# Minibinder design against the Clostridium CXXX repeat peptide modification system protein

The target is the CXXX repeat peptide modification system protein from Clostridium, or possibly one domain of it.

Target sequence: MHKKILVKIKNEETNIIQNLYDKIYYLKQLESLFNKDEENWFKTKLSQDFDDIDKSISNWWQDITSKYNLDNTIIEKYYLSFEDSTIYLTN

Starting minibinder sequence: SSEEVQELLREIQKVLEAIRRLRAALAEAEAAEHSSEDREEFYRALRALLRALFQLIEEFIKLV

This is the structural model for those sequences.
Amino acid sequence: MHKKILVKIKNEETNIIQNLYDKIYYLKQLESLFNKDEENWFKTKLSQDFDDIDKSISNWWQDITSKYNLDNTIIEKYYLSFEDSTIYLTN
Amino acid sequence: SSEEVQELLREIQKVLEAIRRLRAALAEAEAAEHSSEDREEFYRALRALLRALFQLIEEFIKLV
């Protein structure tokens, strides 16, 4: 795999999106407690919470690419390292 | 905190298992043709457990 450094962002900016991924992790743990036939009770509520987080992540990438003058049409090729707060371009 | 999240998951699990036991008991009561009054008591208990479950889930979502 080949990665190129694009930009180092602020740690507080990394913390925001890292917290969003933490929420997804905890919501998936909650979801795993339910049997498949029980999912109907919460499918709309849990699905909405996941959708809200996905929108927040998408908005974060839009905000970051705008702030740091990055091409927002190829966001799927960007990788944020939480360890060094650095956005890389991947192939 | 991670410890608070895990405690809520355990509480949610306990309520969910109580709901499963009550649903099984209700299914047996229906097969045995219990009175509608007996079945209504089961439905009231189930509704209370579901309310408790939803309150715990809302607390969990706020915590995370």
């Amino acid at each position: 795999m080949h990665k190129k450094i694009l930009v180092k962002i602020k740690n507080e900016e990394t913390n925001i999106i890292q917290n969003l991924y933490d929420k997804i992790y905890y919501l998936k743990q909650l979801e795993s407690l339910f049997n498949k036939d029980e999912e109907n009770w919460f499918k709309t509520k849990l699905s909405q919470d996941f959708d809200d987080i996905d929108k927040s992540i998408s908005n974060w990438w839009q905000d970051i690419t705008s702030k740091y003058n990055l091409d927002n049409t190829i966001i799927e090729k960007y990788y944020l390292s939480f360890e060094d707060s650095t956005i890389y371009l991947t192939n | 905190s991670s410890e608070e999240v895990q405690e809520l998951l355990r509480e949610i699990q306990k309520v969910l298992e109580a709901i499963r036991r009550l649903r099984a008991a209700l299914a047996e009561a229906e097969a045995a043709e219990h009175s509608s009054e007996d079945r209504e008591e089961f439905y009231r208990a189930l509704r209370a457990l579901l309310r408790a479950l939803f309150q715990l889930i809302e607390e969990f979502i706020k915590l995370v």

All structures and effects on binding described here are predicted by computation, and none has been measured.

## Design 1: R20H

R20H makes a poorer predicted binder than the starting design. On binder helix 1, Arg20 forms a salt bridge with target Glu38 and a hydrogen bond to the backbone of target Leu33. His20 only hydrogen-bonds to Glu38, and binder Leu53 loses its contact with target Trp41. Histidine is shorter and mostly uncharged, which probably prevents it from serving both partners. Arg20 stays.

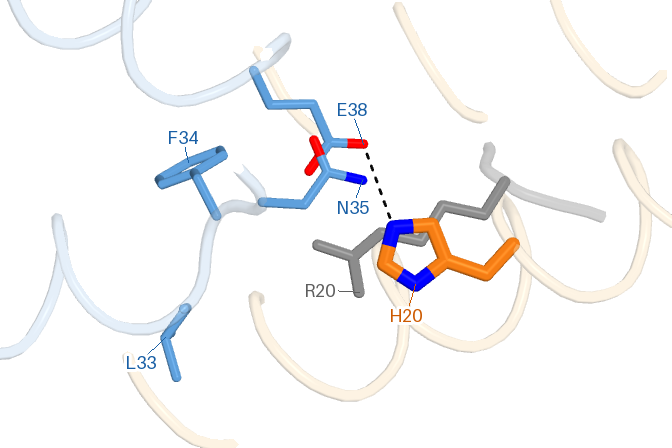
R20H, with the old side chain in gray, the new one in orange, and target Leu33, Phe34, Asn35 and Glu38 in blue. Dashes in these pictures mark polar contacts in a single prediction; some don't hold up in repeat predictions, and the text doesn't count them.

## Design 2: I12T

With I12T, predicted affinity is about the same as for the starting design. Threonine at this helix 1 position rests against target Leu30 and Leu33, as isoleucine does. Elsewhere, binder Phe60 gains a contact with target Leu27, and binder Ile61 with target Asp49. Threonine shares the beta-branched shape of isoleucine, which may preserve the fit despite its hydroxyl group. The mutation is not carried forward.

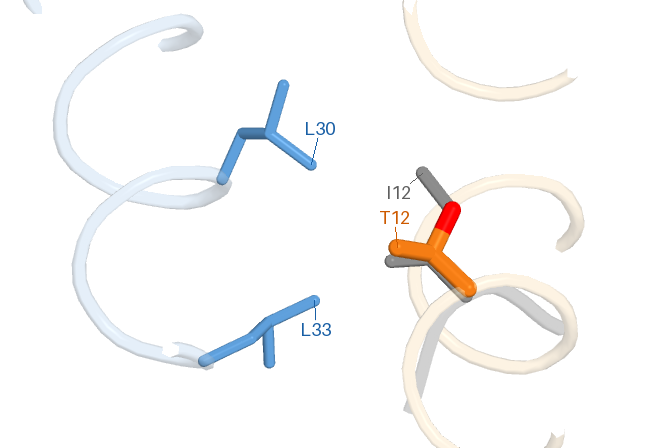
I12T beside target Leu30 and Leu33.

## Design 3: L50Q

L50Q is predicted to boost binding over the starting design. Leu50, on binder helix 2, lies against target Trp41, whereas Gln50 just grazes target Glu39. Other binder residues also engage this acidic loop: Arg23 gains a salt bridge with Glu39, Leu53 contacts the same residue, and Leu16 reaches Glu38. A polar amide plausibly suits the edge of a charged loop better than leucine does. This becomes the best design so far.

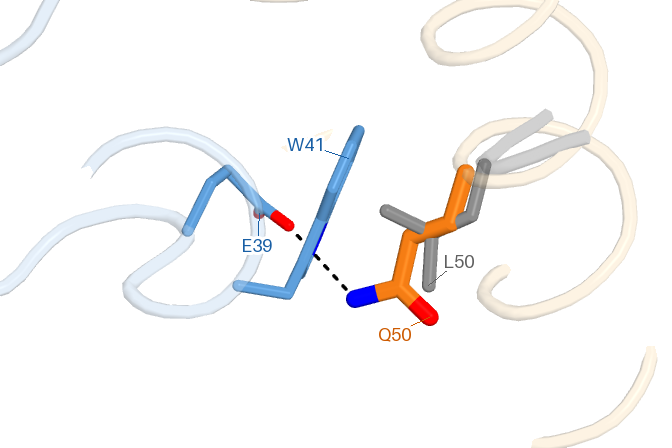
L50Q with target Glu39 and Trp41.

## Design 4: A25Q

Adding A25Q to the L50Q design leaves predicted binding essentially unchanged. Neither alanine nor glutamine makes a lasting contact with the target from this position on helix 1, so the longer polar side chain apparently has no partner there. The binder keeps Ala25.

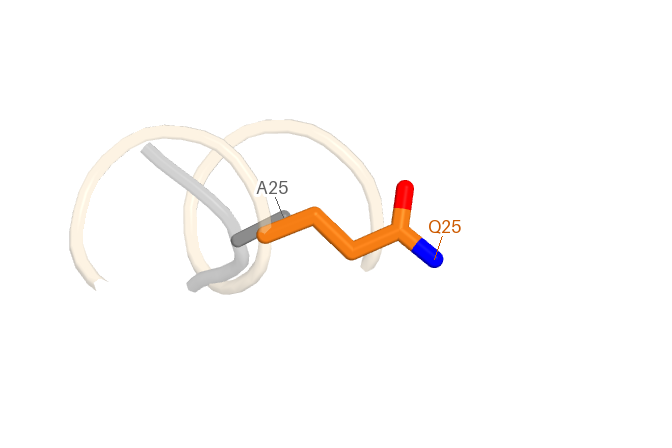
A25Q, with no target residue near enough to be drawn.

## Design 5: L9H

L9H is expected to reduce affinity relative to the best design so far. Leu9, on binder helix 1, nestles against target Gln29 and Leu30. With histidine, the binder adopts a different pose, in which His9 contacts target Asp22 and Tyr26 and hydrogen-bonds to the tyrosine. The polar ring seems a poor substitute for an aliphatic side chain next to Leu30, and the new hydrogen bond does not appear to compensate. Leu9 is retained.

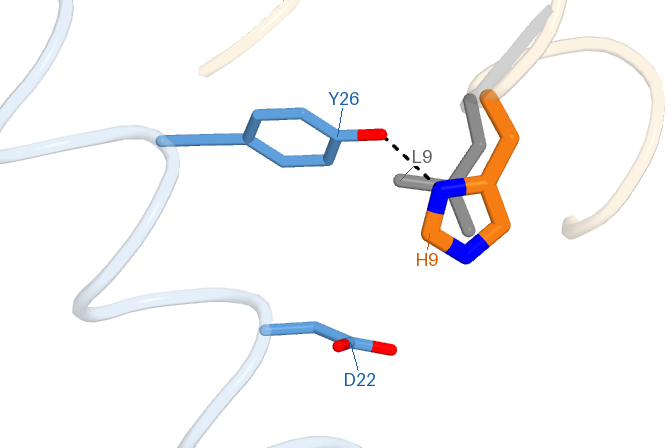
L9H with target Asp22 and Tyr26, the old binder overlaid on the new pose.

## Design 6: R23A

Predicted affinity is lower with R23A than for the best design so far. Arg23, on binder helix 1, forms a salt bridge with target Glu39, while alanine has no stable contact. Binder Leu16 and Leu53 also lose touch with target Glu38 and Glu39, respectively, although binder Ser2 gains a hydrogen bond to target Tyr26. The charge pair probably helps hold the acidic loop against the binder. Arg23 remains.

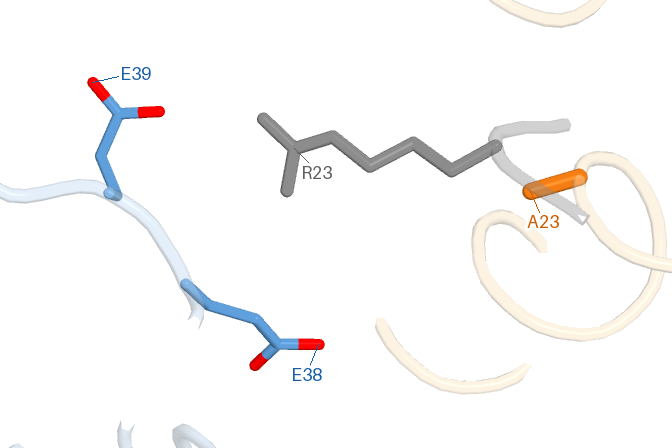
R23A near target Glu38 and Glu39.

## Design 7: F54Y

F54Y gives a predicted binder on a par with the best design so far. Phenylalanine and tyrosine both lean on target Trp41 from helix 2. The aromatic ring they share likely provides the contact, and the added hydroxyl finds no hydrogen-bond partner on the target. The mutation is set aside.

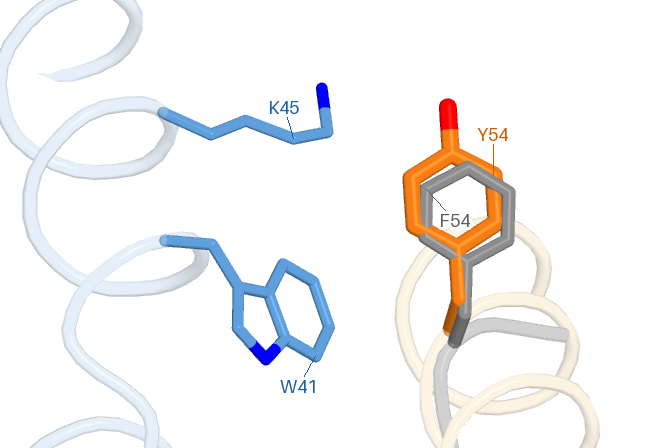
F54Y alongside target Trp41 and Lys45.

## Design 8: Q50H

Q50H is predicted to neither boost nor diminish binding appreciably. Where binder Gln50 only brushes target Glu39, His50 forms a hydrogen bond with it, but binder Leu16 loses its contact with target Glu38. Either polar residue seems acceptable at this helix 2 position, and a new hydrogen bond need not bring a net gain. Gln50 is kept.

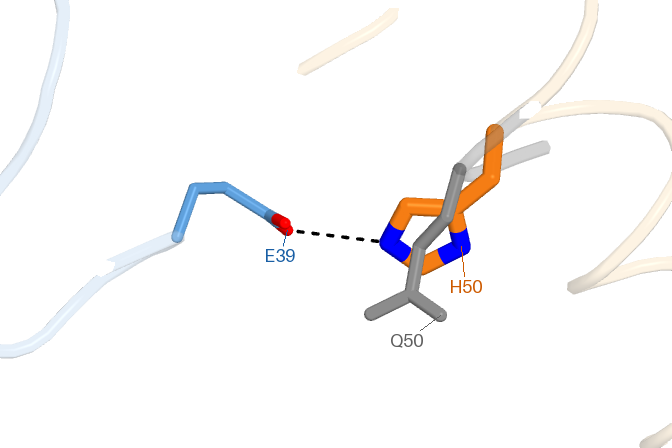
Q50H next to target Glu39.

## Design 9: I12K

I12K yields a far poorer predicted binder than the best design so far. Binder Ile12 sits against target Leu30 and Leu33, but the lysine variant cannot be placed reliably on the target, so its contacts are unknown. A likely cause is the cost of burying a long, charged side chain among leucines, at a site that accepts the compact, neutral threonine. Ile12 stays.

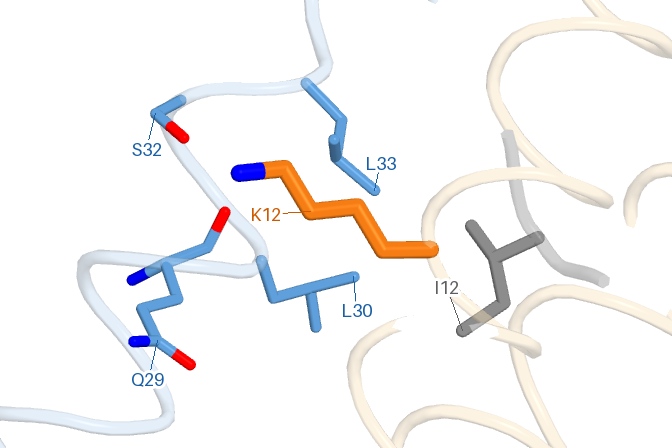
The I12K variant laid onto the earlier design's pose, with target Gln29, Leu30, Ser32 and Leu33.

## Design 10: I12Y

I12Y is expected to reduce affinity sharply compared with the best design so far. The fit of binder Ile12 against target Leu30 and Leu33 again gives way to an uncertain binding arrangement. The tyrosine ring may simply be too bulky. Together with the threonine and lysine results, this suggests that position 12 has room for only a compact side chain. The mutation is dropped.

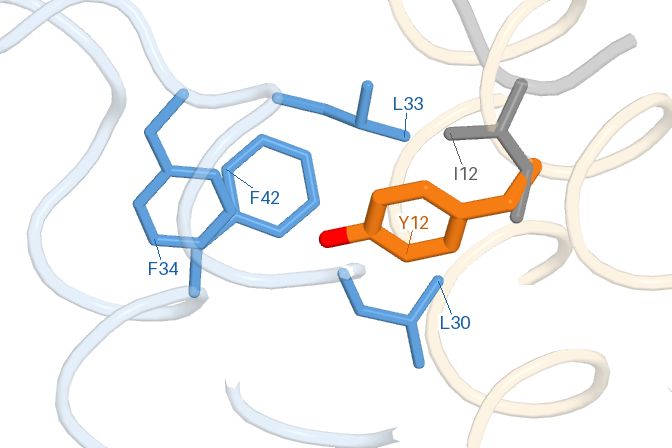
I12Y with target Leu30, Leu33, Phe34 and Phe42.

## Design 11: F42L

Predicted affinity holds steady with F42L. The binder's Phe42, on helix 2, has no persistent contact with the target, and neither does the leucine that replaces it. Exchanging hydrophobic residues outside the interface appears to matter little here, and the best design so far still carries only L50Q.

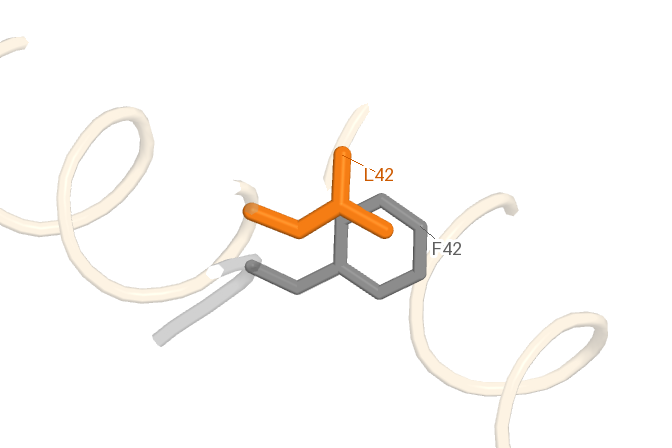
F42L on the binder, with no target residue close enough to show.

## Design 12: I57S

I57S makes a better predicted binder than the best design so far. Ile57, on binder helix 2, contacts target Leu30 and Phe42. Serine gives up Leu30, keeps Phe42 and adds a hydrogen bond to target Lys45.

The neighboring contacts shift as well. Binder Gln50, Leu53 and Phe54 gain contacts with target Trp41, Phe42 and Lys45, respectively, while binder Leu16 and Leu53 lose theirs with target Glu38 and Glu39. The smaller side chain may let helix 2 settle against this target helix while the hydroxyl engages the lysine. L50Q/I57S is carried forward.

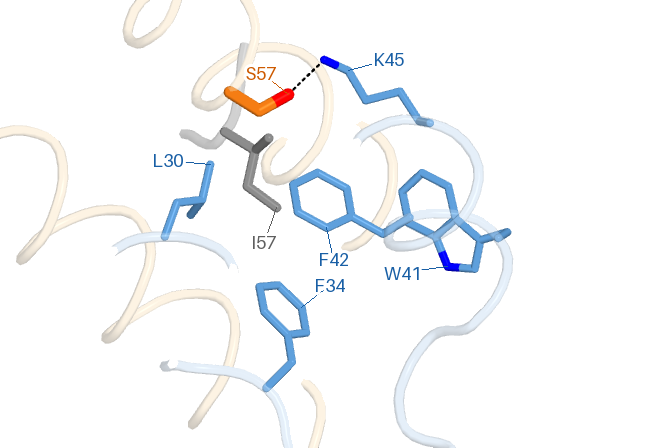
I57S among target Leu30, Phe34, Trp41, Phe42 and Lys45.

## Design 13: V64I

V64I is expected to enhance affinity over L50Q/I57S. Val64, the binder's last residue, lies just beyond helix 2 against target Lys23 and Tyr26, and its backbone hydrogen-bonds to Lys23. Ile64 lacks that bond but touches both residues and extends to target Leu27. The extra carbon probably covers more of this largely nonpolar patch. L50Q/I57S/V64I becomes the best design so far.

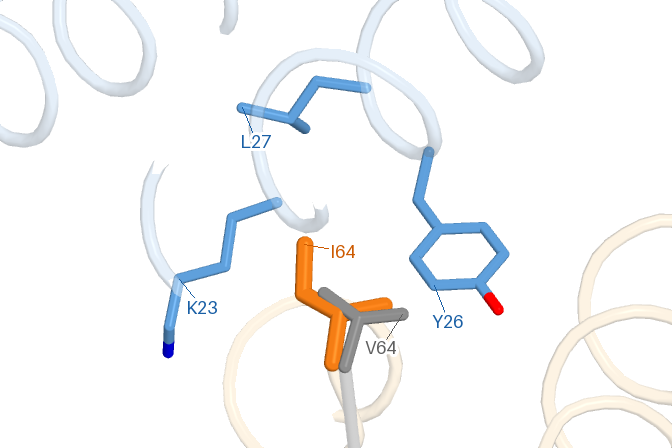
V64I with target Lys23, Tyr26 and Leu27.

## Design 14: I61L

I61L has about the same predicted affinity as L50Q/I57S/V64I. Both isomers contact target Leu27 and Asp49 from the end of helix 2, and binder Ile19 picks up a contact with target Glu39 in the variant. The site seems indifferent to where the side chain branches. Ile61 is retained.

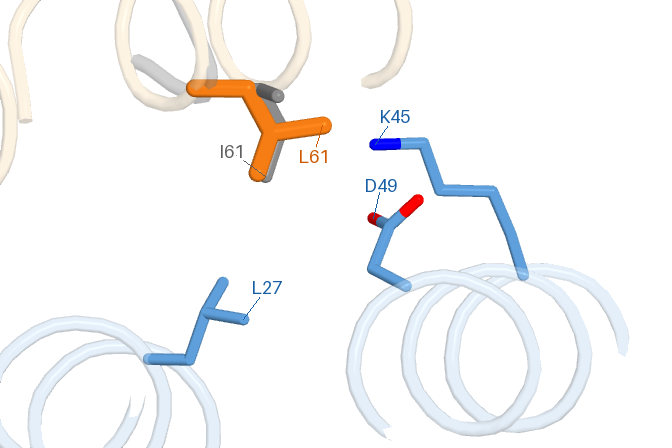
I61L beside target Leu27, Lys45 and Asp49.

## Design 15: R23I

R23I is predicted to diminish binding greatly relative to the best design so far. The salt bridge from binder Arg23 to target Glu39 disappears, Ile23 finds no consistent partner, and the binder shifts to another pose. Since alanine is also unfavorable here, the missing long, positive side chain is the likeliest shared cause. The contacts do not establish why this drop is larger. The binder keeps Arg23.

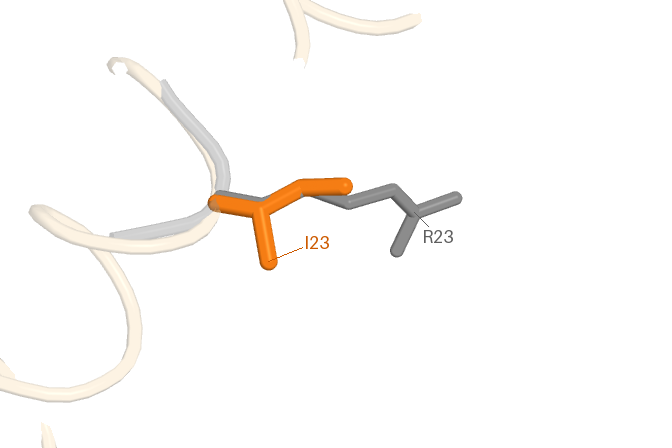
R23I with the old binder overlaid on the new pose and no target residue close enough to be drawn.

## Design 16: F60I

With F60I, the design is neither a better nor a poorer predicted binder. Phe60, on binder helix 2, covers target Tyr26, Leu27 and Leu30, which the smaller isoleucine only skims. Binder Ser2 gains a hydrogen bond to target Tyr26, and binder Ile64 trades target Leu27 for Asp22. These adjustments may offset the looser packing. The mutation is not adopted.

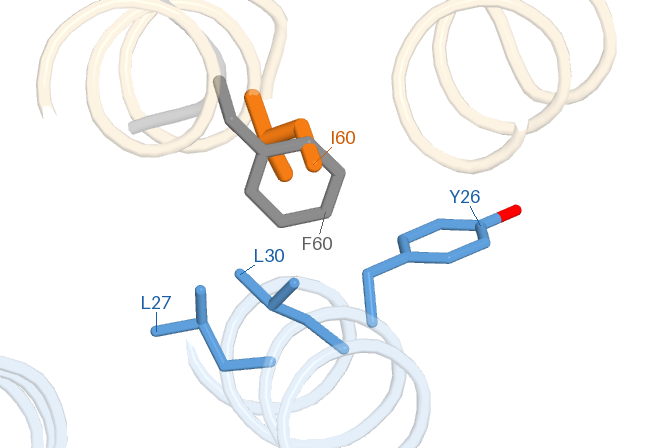
F60I facing target Tyr26, Leu27 and Leu30.

## Design 17: I61M

I61M is expected to leave affinity close to that of the best design so far. Binder Ile61 touches target Leu27 and Asp49, whereas methionine retains only Asp49, and binder Ile64 also loses Leu27. As with leucine, the result suggests that position 61 tolerates a range of medium-sized nonpolar side chains. Ile61 stays.

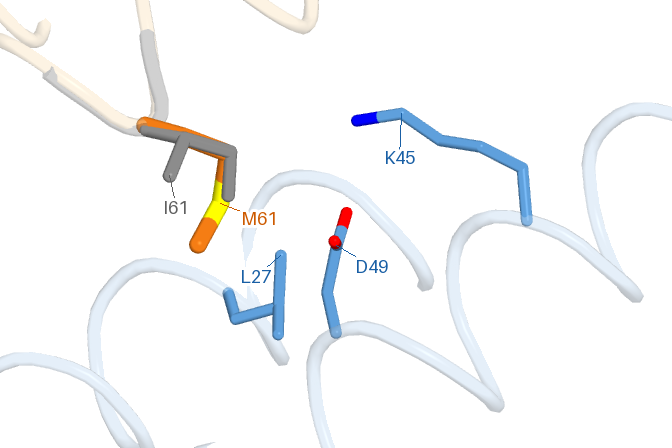
I61M with target Leu27, Lys45 and Asp49.

## Design 18: R20L

R20L lowers predicted affinity compared with the best design so far. Binder Leu20 still lies against target Glu38, but it cannot reproduce arginine's salt bridge to that residue or its hydrogen bond to the backbone of target Leu33. Binder Ile19 gains a contact with target Glu39, while binder Ile61 and Ile64 lose target Leu27. As with histidine, the loss of arginine's charged tip is the probable cause. Arg20 is kept.

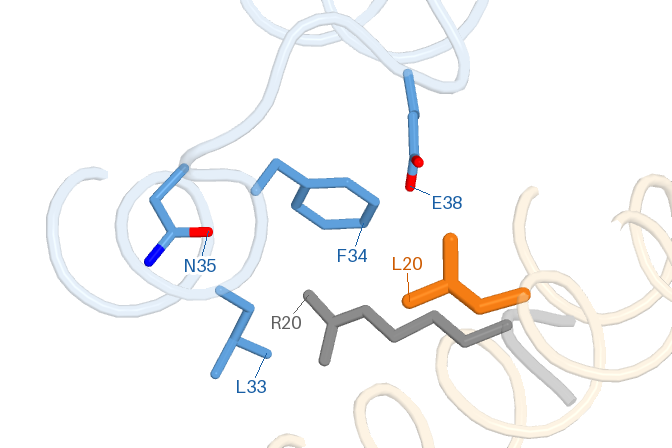
R20L near target Leu33, Phe34, Asn35 and Glu38.

## Design 19: L53M

L53M makes little difference to predicted binding. From binder helix 2, leucine and methionine both fit against the aromatic cluster of target Phe34, Trp41 and Phe42. Their similar size and nonpolar character presumably make them interchangeable here. Leu53 remains.

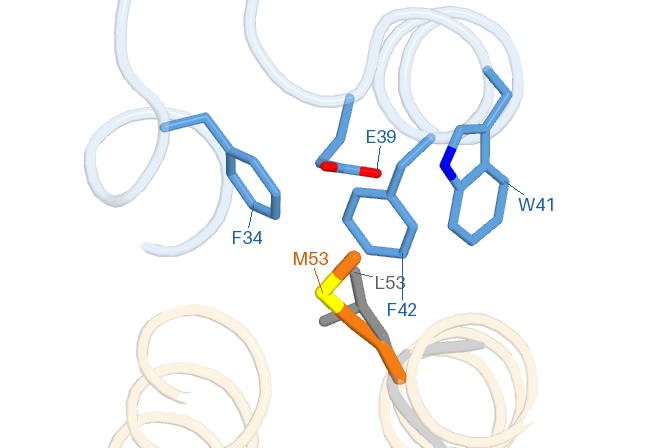
L53M with target Phe34, Glu39, Trp41 and Phe42.

## The final design

The best design overall is design 13, L50Q/I57S/V64I. It is a far better predicted binder than the starting design, and its interface is modelled with confidence.

Final sequence: SSEEVQELLREIQKVLEAIRRLRAALAEAEAAEHSSEDREEFYRALRALQRALFQLSEEFIKLI

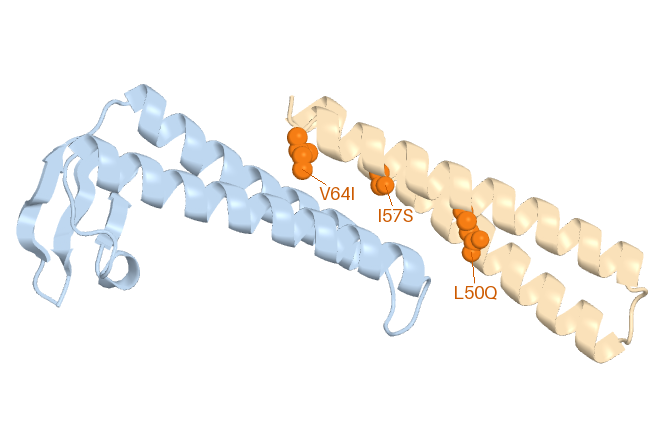
The whole final complex, with the target in pale blue, the binder in pale orange and the side chains changed by L50Q/I57S/V64I as orange spheres.

## What this target wants from a binder

The predictions favor a nonpolar core against target Tyr26, Leu27, Leu30, Leu33, Phe34, Trp41 and Phe42. Binder Val5, Leu9, Ile12 and Leu16 supply it from helix 1, and Leu53, Phe54, Phe60 and Ile61 from helix 2. Position 9 does better with leucine than histidine, and position 12 appears to need a compact residue such as isoleucine or threonine. Positions 53, 54, 60 and 61 accept the largely hydrophobic replacements tried, while isoleucine is preferred to valine at position 64.

Around that core, the predictions favor polar partners for the target's charges. Binder Arg20 and Arg23 pair with target Glu38 and Glu39, and glutamine or histidine at binder position 50 suits the same loop. The small binder Ser57 hydrogen-bonds to target Lys45, which also forms a salt bridge with binder Glu58, a position left untested.

The changes to avoid, according to the predictions, are replacing either of those arginines, putting histidine at position 9, and placing a long charged or bulky aromatic residue at position 12. The mutations tried outside the interface, at binder positions 25 and 42, offer no predicted gain.